Scientist: The target is bacterial D-alanine--poly(phosphoribitol) ligase subunit 2: MADLSAVITGFIRENFIAGRSDVSIDPDESLIESGIMDSTGVLELVEYLESTFDIKVEDEELVPENLETVNNIITFLRAKGVA

Our starting antibody Fv is: VH: QVQLQESGAELVRPGASVKLSCKASGYTRSINEFNWVKQRPGQGLEWIGNIDLFLNKINYNQKFKDKATLTVDKSSNTAYIQLSSPTSEDSAVYYCTRRQGYKVYWGQGTTLTVSA VL: DIQLTQSPALMSASPGEKVTMTCSASSSVNSMYWYQQKPRSSPKPWIYLTSNLASGVPARFSGSGSGTSYSLTISSMEAEDAATYYCQQFDSLPSTFGGGTKLELK

Predicted complex (target, then binder):
Amino acid sequence: MADLSAVITGFIRENFIAGRSDVSIDPDESLIESGIMDSTGVLELVEYLESTFDIKVEDEELVPENLETVNNIITFLRAKGVA
Amino acid sequence: QVQLQESGAELVRPGASVKLSCKASGYTRSINEFNWVKQRPGQGLEWIGNIDLFLNKINYNQKFKDKATLTVDKSSNTAYIQLSSPTSEDSAVYYCTRRQGYKVYWGQGTTLTVSA
Amino acid sequence: DIQLTQSPALMSASPGEKVTMTCSASSSVNSMYWYQQKPRSSPKPWIYLTSNLASGVPARFSGSGSGTSYSLTISSMEAEDAATYYCQQFDSLPSTFGGGTKLELK
Repeated sequence: MADLSAVITGFIRENFIAGRSDVSIDPDESLIESGIMDSTGVLELVEYLESTFDIKVEDEELVPENLETVNNIITFLRAKGVA
Repeated sequence: QVQLQESGAELVRPGASVKLSCKASGYTRSINEFNWVKQRPGQGLEWIGNIDLFLNKINYNQKFKDKATLTVDKSSNTAYIQLSSPTSEDSAVYYCTRRQGYKVYWGQGTTLTVSA
Repeated sequence: DIQLTQSPALMSASPGEKVTMTCSASSSVNSMYWYQQKPRSSPKPWIYLTSNLASGVPARFSGSGSGTSYSLTISSMEAEDAATYYCQQFDSLPSTFGGGTKLELK
């Protein structure tokens, strides 16, 4: 089984936190309200998820309920068929 | 390549409403956020507000909530700022910006001059 | 609102000198962004996420800090570094800028 949490947090650290090892990512905390990711960072995340997991994210699916926390993203990926 | 192209310089009389634009291009999807920043001659930078289309929010700096109205035309990826009842204090360069991941993009700025 | 106070407001340095300027936040933020602005030009992204240099920024620049205290450092001043530097926070709405540090060549 893929470790979705590790893949997602790895991308977030590399692209939105870059060089700040002391920032923790709470999997249930909003990435946007915490300032880790801005709302345009969602689009970069989606591009990464599509290419990494070979899925298609529809524009209607670009909503906070699917993408705002690490656990939301994991749930969303599993609903798209990612194990 | 990512670009934010702002409308040209404006010269207006006091009280004549003005609307400035910012068109985004070079992105793979529709832009979901625009910010506006004001800089008066020889002075610092002030954040006016943003439109966040992912969160469906318009956020204003309280200082500007009665001066500026932010709108967006999603079909053209164009943001607008309308300034009501301009005075000489509104003469400034207005920048549109957005943050994408860790990068911040700036338009070239639009100079607004409000004549006496 | 989170107020950002930049110090000093004005400073000068000779070529080769080390330059350090600060940006203090009225409450804790996660990161700081820095911009360089020269006369008649738009601000240019300079440092993002506290310590990362934007594209094209010379390696003599660095950024550091956490919580309420952040700094921008030039290891060896060059004439082209004379400019005004602004800090900005994106962690709390409204987003805010510091008042700027004007760096002049001595």

What is the site like?

Colleague: It spans helices and loops, mixing hydrophobic and acidic side chains. Every structure and binding outcome here is computed, not measured. Numbering is sequential along each chain; H: and L: mark the antibody's heavy and light chains, and unprefixed residues are the target's. Each trial modifies the incumbent, the best design so far.

Scientist: H:Leu55 rests on Ile32, and L:Asp91 has no steady contact. Do H:Leu55Phe and L:Asp91Glu improve recognition?

Colleague: No, predicted recognition worsens. H:Phe55 adds Pro64 and Glu68, and L:Glu91 forms a salt bridge with Arg20, so the contacts don't explain the decline.

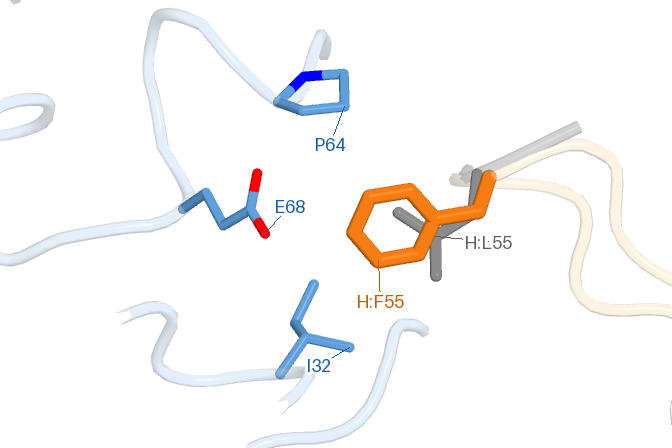
H:Leu55Phe beside Ile32, Pro64 and Glu68, with the old side chain gray, the new orange and the target blue. Dashes in these pictures mark polar contacts in a single prediction; the text goes by what most predictions agree on, which may be fewer bonds.

Scientist: H:Arg29 lies against Leu43 and Leu62, salt-bridges Glu50 and Asp59, and hydrogen-bonds to Val57's backbone. L:Asn30 grazes Arg20, Ser34 and Gly35; L:Ser31 makes no lasting contact. How do H:Arg29Gly, L:Asn30Asp and L:Ser31Ala alter recognition?

Colleague: Predicted recognition worsens sharply, and no reliable pose emerges. Losing arginine's charge and long aliphatic stem is the likeliest cause.

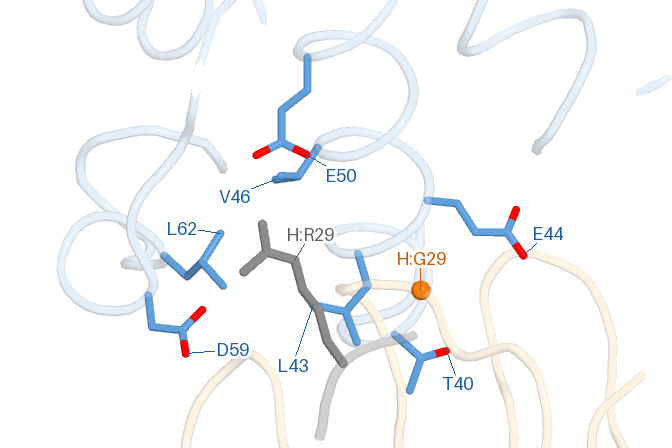
H:Arg29Gly overlaid on the incumbent's pose, near Leu43, Glu50 and Asp59.

Scientist: H:Asp52 hydrogen-bonds to Ser39, H:Leu55 meets Ile32, and H:Thr28 has no steady partner. Identify the impact of H:Thr28Asp, H:Asp52Ala and H:Leu55Arg.

Colleague: Computed binding strength falls steeply. The pose shifts, with H:Arg55 engaging Ser24, Glu29 and Ser34, while H:Ala52 and H:Asp28 hold nothing. H:Arg29 leaves both leucines, suggesting the new polar contacts poorly replace the original fit.

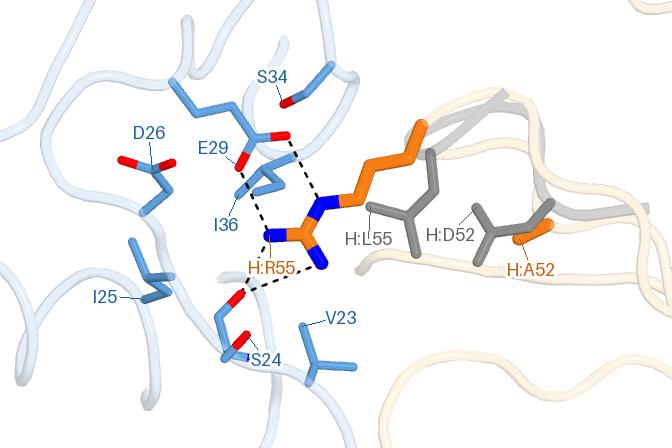
H:Leu55Arg and H:Asp52Ala near Ser24, Glu29 and Ser34, with the old binder superimposed.

Scientist: H:Phe54 nestles among Ile32, Ser39, Val42, Leu62, Val63 and Pro64. Tell me whether H:Phe54Ser, with H:Asp52Thr at the Ser39 contact, affects binding.

Colleague: It seems to: modelled binding weakens greatly, without a dependable pose. Serine probably cannot fill that hydrophobic patch, and the Ser39 bond may go too.

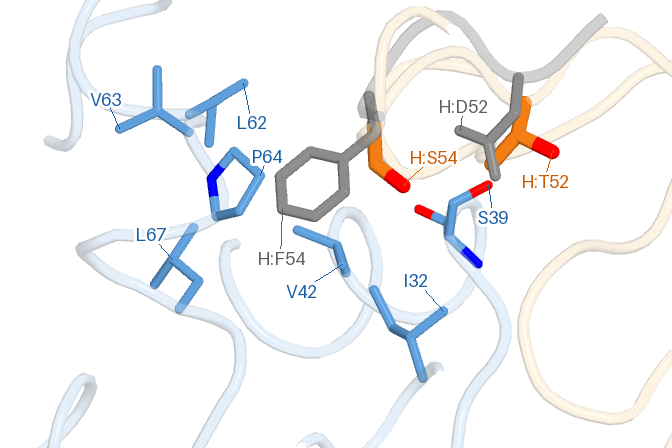
H:Phe54Ser and H:Asp52Thr overlaid on the incumbent's pose, near Ile32, Ser39 and Val42.

Scientist: H:Asn32 touches Leu43, and H:Arg98 has no stable contact. Is binding better or worse with H:Asn32Phe, H:Arg98Gln and, in that patch, H:Phe54Ile?

Colleague: Worse, the predictions say. H:Phe32 adds Leu62 and H:Gln98 stays unengaged, but H:Ile54 loses Ile32, Leu62 and Val63. A smaller, branched side chain apparently covers the patch less well.

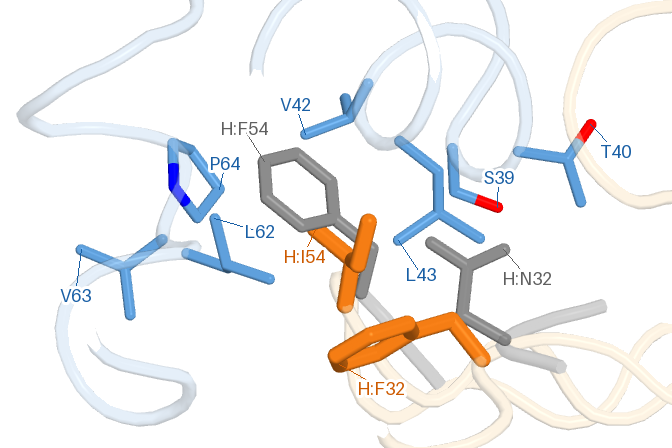
H:Phe54Ile and H:Asn32Phe by Val42, Leu43, Leu62 and Pro64.

Scientist: Classify L:Asn30His and L:Ser31Asn, where the old residues at most graze the target: enhancing, neutral or detrimental?

Colleague: About neutral for predicted affinity. H:Asn32 loses Leu43, and the new residues only brush Gly35 and Phe16, respectively, so this edge probably contributes little.

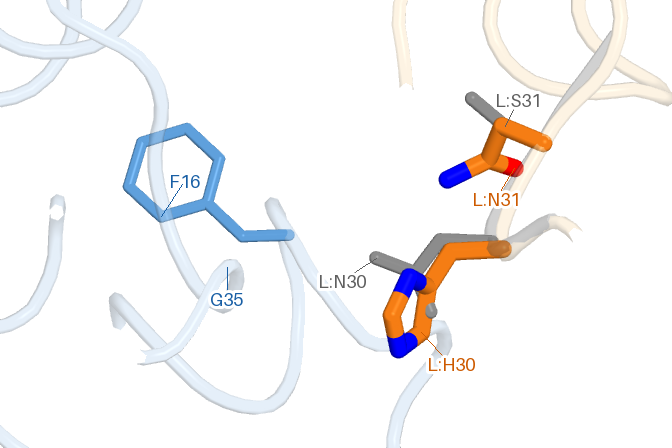
L:Asn30His and L:Ser31Asn near Phe16 and Gly35, with the old binder superimposed.

Scientist: H:Ser30 has no steady partner, H:Asn32 touches Leu43, and L:Asn30 skims the edge. Do H:Ser30Pro, H:Asn32Gly and L:Asn30Ser improve recognition?

Colleague: Yes, predicted recognition improves, and all carry forward. H:Pro30 packs against Asp59 and Leu62, H:Gly32 grazes Thr40, and L:Ser30 is unengaged. H:Tyr27 gains Glu47, H:Ile31 gains Val42, and H:Gln100 gains Leu43. Rigid proline and flexible glycine may together reseat this first heavy-chain loop.

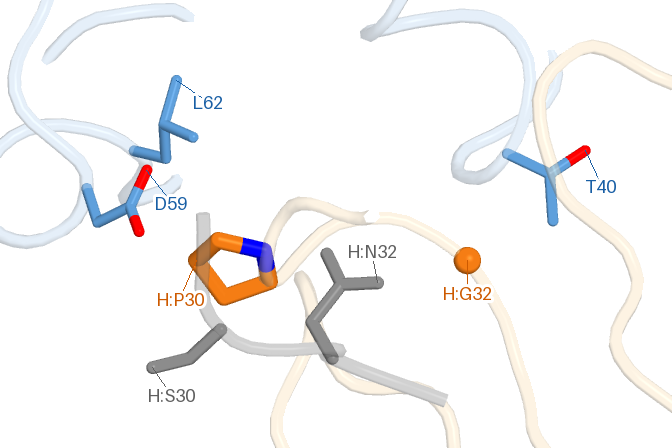
H:Ser30Pro and H:Asn32Gly near Thr40, Asp59 and Leu62, with the old binder superimposed.

Scientist: H:Tyr27 now leans on Leu43 and hydrogen-bonds to Glu47; L:Thr50 holds nothing. How do H:Tyr27Phe and L:Thr50Arg alter recognition?

Colleague: It worsens in the model. Neither new residue makes steady contact, and H:Pro30 loses Leu62. The lost tyrosine contacts may matter in this setting, though the added arginine could also be responsible.

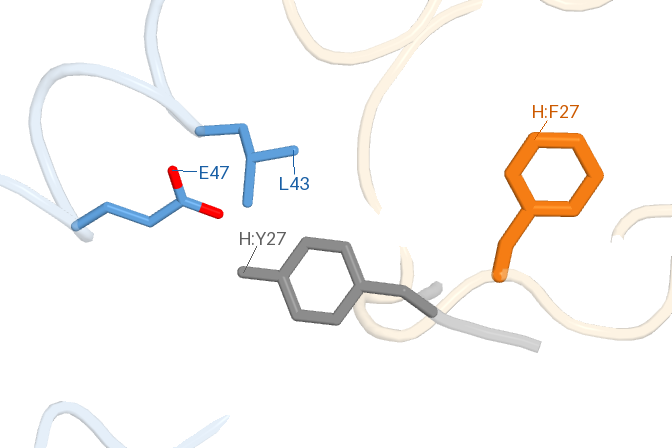
H:Tyr27Phe beside Leu43 and Glu47.

Scientist: H:Arg99 pairs with Asp38 and touches Thr40. Identify the impact of H:Arg99His with H:Tyr27Arg, at Leu43 and Glu47, and H:Phe54Leu, in the hydrophobic patch.

Colleague: Predicted binding strength drops heavily, leaving no trustworthy pose. Histidine is shorter and mostly uncharged, and leucine lacks a broad ring, so several contacts may fail together.

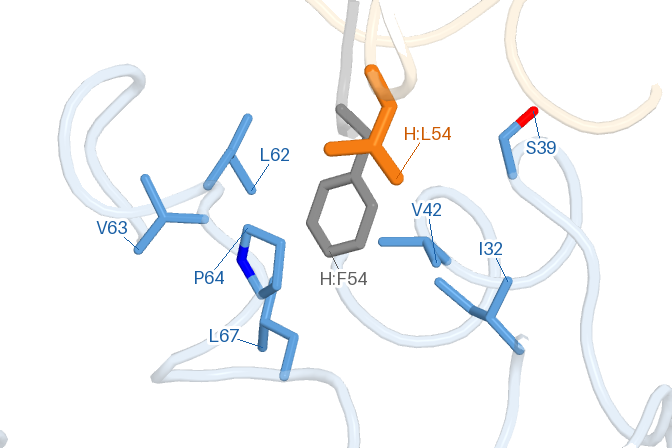
H:Phe54Leu among Ile32, Val42, Leu62 and Leu67.

Scientist: H:Arg29 retains its contacts and sits near Lys56. H:Tyr102 touches Phe16, Asp38, Gly41 and Glu44, and hydrogen-bonds to Asp38's backbone. Do H:Arg29Lys and H:Tyr102Phe affect binding?

Colleague: They seem to: computed binding weakens. H:Lys29 keeps Leu43 and Asp59 but loses Glu50, Val57 and Leu62; H:Phe102 keeps only Phe16 and Glu44. Charge alone seems insufficient to replace arginine's forked tip, though the missing hydroxyl may also cost.

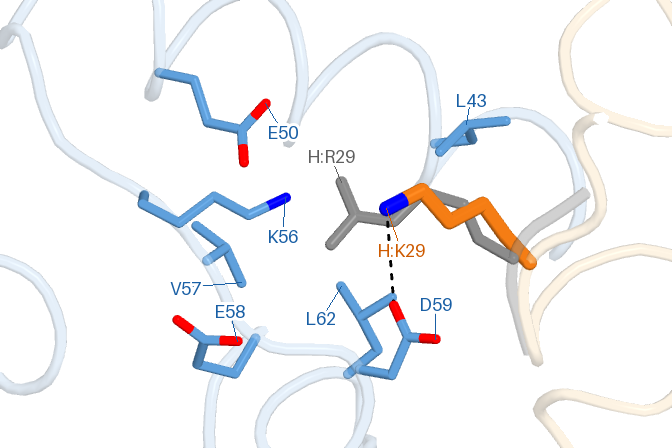
H:Arg29Lys near Leu43, Glu50, Lys56 and Asp59.

Scientist: H:Ile31 contacts Thr40, Val42, Leu43 and Leu62. Is binding better or worse with H:Ile31Leu, plus H:Phe54Ile in the patch and H:Arg99Tyr at Asp38?

Colleague: Much worse, by prediction, and the pose is uncertain. Losing both the ring and the salt bridge could explain it; the leucine cannot be judged separately.

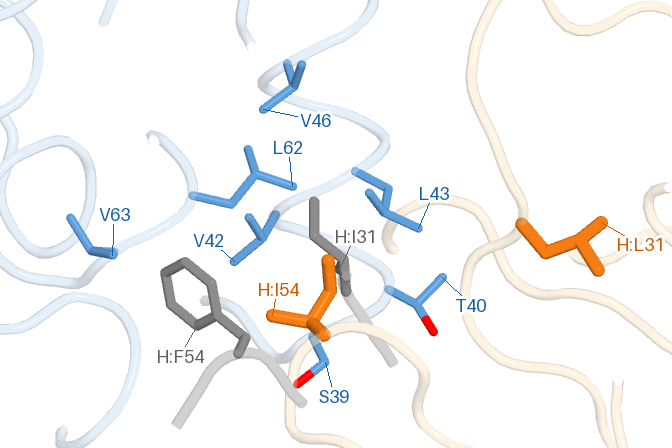
H:Phe54Ile and H:Ile31Leu near Val42, Leu43 and Leu62.

Scientist: Classify H:Tyr27Thr, H:Phe54Lys and H:Tyr102Asp, which replace the rings at Leu43, the hydrophobic patch and Glu44, respectively.

Colleague: Strongly detrimental to predicted affinity, with no convincing pose. Lysine would bring charge into a greasy patch, and aspartate would probably repel Asp38 and Glu44.

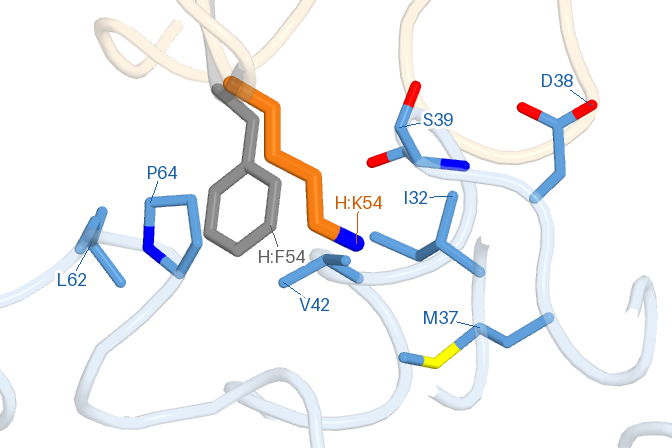
H:Phe54Lys overlaid on the incumbent's pose, near Ile32, Val42 and Leu62.

Scientist: H:Glu33 touches Thr40, H:Gln100 touches Leu43, and L:Leu53 has no steady partner. Do H:Glu33Gln, H:Gln100Tyr and L:Leu53Ser improve recognition?

Colleague: Yes, modelled recognition improves, making this the incumbent. Each position keeps its partner or lack of one, while H:Tyr27 trades Leu43 and Glu47 for a hydrogen bond to Asp59. Shedding negative charge near an acidic surface may help, as may a ring against Leu43.

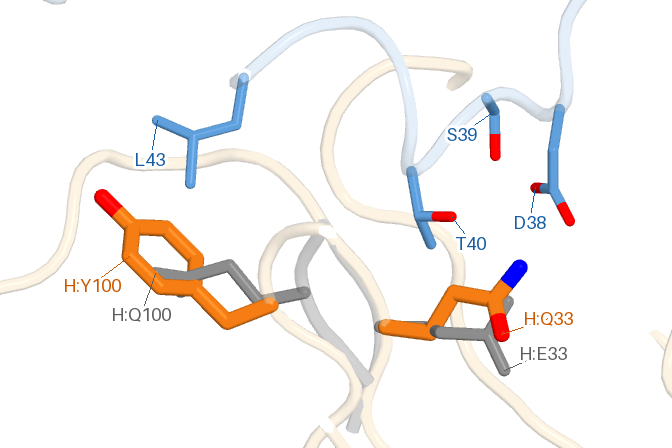
H:Glu33Gln and H:Gln100Tyr near Asp38, Thr40 and Leu43.

Scientist: H:Arg29 holds Glu50, Asp59, Val57 and Leu62; H:Leu53 has no lasting contact. How do H:Arg29Tyr and H:Leu53Thr alter recognition?

Colleague: Predicted recognition worsens greatly. H:Tyr29 lies on Leu43, Val46 and Leu62 and hydrogen-bonds to Glu50, while H:Thr53 stays unengaged. The extra packing apparently cannot repay the lost salt bridges.

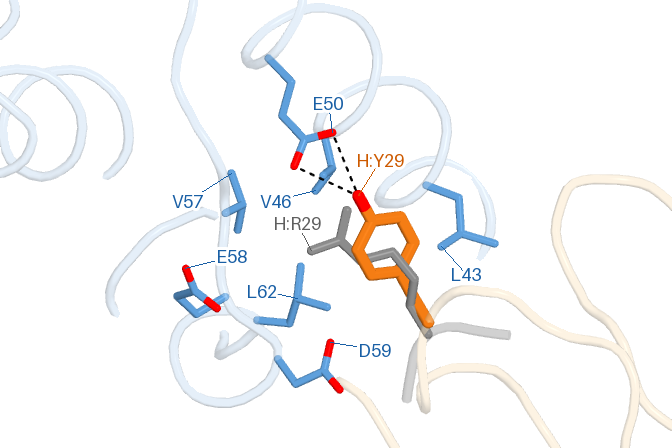
H:Arg29Tyr among Leu43, Val46, Glu50 and Asp59.

Scientist: H:Gly101's backbone hydrogen-bonds to Thr40, H:Asp52 holds Ser39, and H:Arg99 holds Asp38. Identify the impact of H:Asp52His, H:Arg99His and H:Gly101Tyr.

Colleague: Expected binding strength decreases severely, without a credible pose. Tyrosine may crowd the close backbone approach, while the histidines may disrupt the neighbouring polar bonds.

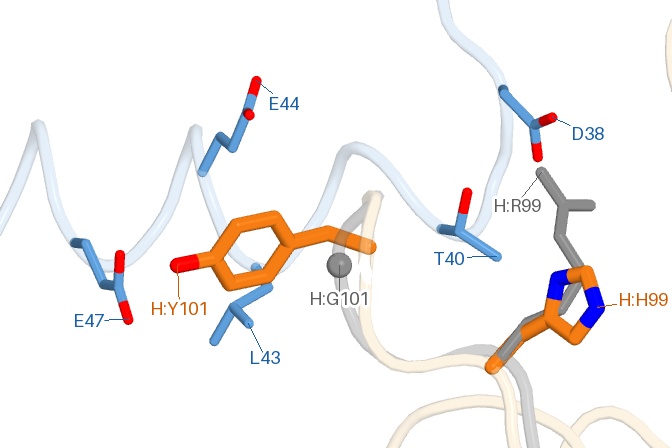
H:Gly101Tyr and H:Arg99His overlaid on the incumbent's pose, near Asp38, Thr40 and Glu44.

Scientist: H:Tyr100 covers Leu43, and H:Arg29 bridges Glu50 and Asp59. Tell me whether H:Arg29Asn and H:Tyr100Asp affect binding.

Colleague: They seem to: predicted binding weakens drastically, and no pose is reliable. Asparagine cannot form salt bridges, and aspartate probably suits neither Leu43 nor its acidic surroundings.

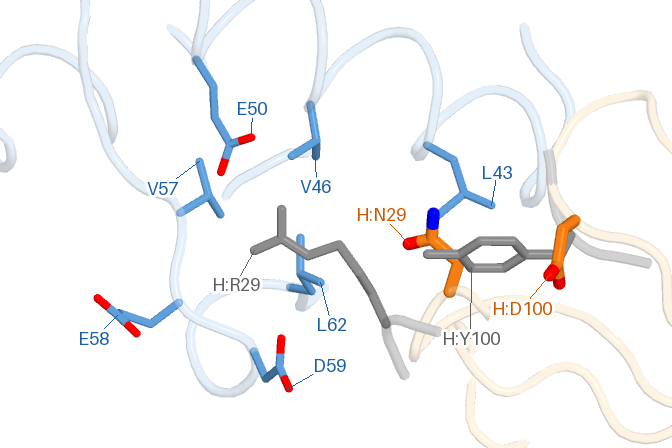
H:Arg29Asn and H:Tyr100Asp overlaid on the incumbent's pose, near Leu43, Glu50 and Asp59.

Scientist: H:Tyr27 hydrogen-bonds to Asp59, and H:Ile31 packs against Val42, Leu43 and Leu62. Is binding better or worse with H:Tyr27Phe and H:Ile31Leu?

Colleague: Better, as computed, and both are kept. H:Phe27 has no steady contact and H:Leu31 keeps the same partners, so contacts don't explain the gain; leucine may simply fit more snugly. Both substitutions appeared in losing trials, so companions and background evidently matter.

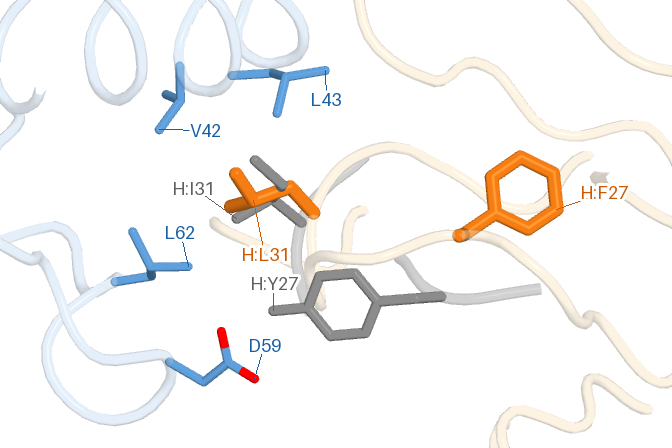
H:Ile31Leu and H:Tyr27Phe near Val42, Leu43, Asp59 and Leu62.

Scientist: Which design is best overall?

Colleague: That one, predicted to bind far better than the start, with a confidently modelled interface: VH: QVQLQESGAELVRPGASVKLSCKASGFTRPLGQFNWVKQRPGQGLEWIGNIDLFLNKINYNQKFKDKATLTVDKSSNTAYIQLSSPTSEDSAVYYCTRRYGYKVYWGQGTTLTVSA VL: DIQLTQSPALMSASPGEKVTMTCSASSSVSSMYWYQQKPRSSPKPWIYLTSNSASGVPARFSGSGSGTSYSLTISSMEAEDAATYYCQQFDSLPSTFGGGTKLELK

It carries H:Tyr27Phe, H:Ser30Pro, H:Ile31Leu, H:Asn32Gly, H:Glu33Gln, H:Gln100Tyr, L:Asn30Ser and L:Leu53Ser.

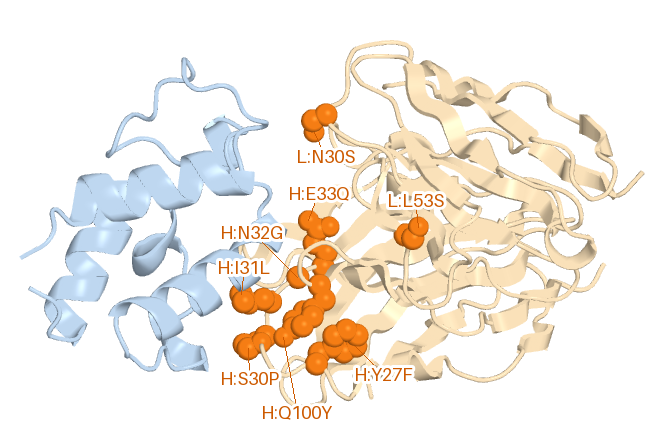
The final complex, target pale blue and binder pale orange, with changed side chains as orange spheres.

Scientist: What does this target want from a binder?

Colleague: The predictions favor a heavy-chain interface built on H:Arg29, spanning Glu50 and Asp59, and H:Phe54, covering the patch around Ile32, Val42 and Leu62. They favor nonpolar packing from H:Pro30, H:Leu31 and H:Tyr100 around Leu43 and Leu62. Polar support comes from H:Asp52 and H:Gln33 at Ser39, H:Arg99 at Asp38, and the backbone of small H:Gly101 at Thr40, while H:Tyr102 rests on Glu44.

They disfavor replacing H:Arg29, H:Asp52, H:Phe54 or H:Arg99, even conservatively, and putting acidic side chains at H:100 or H:102. Because substitutions always came in groups, these preferences remain inferences.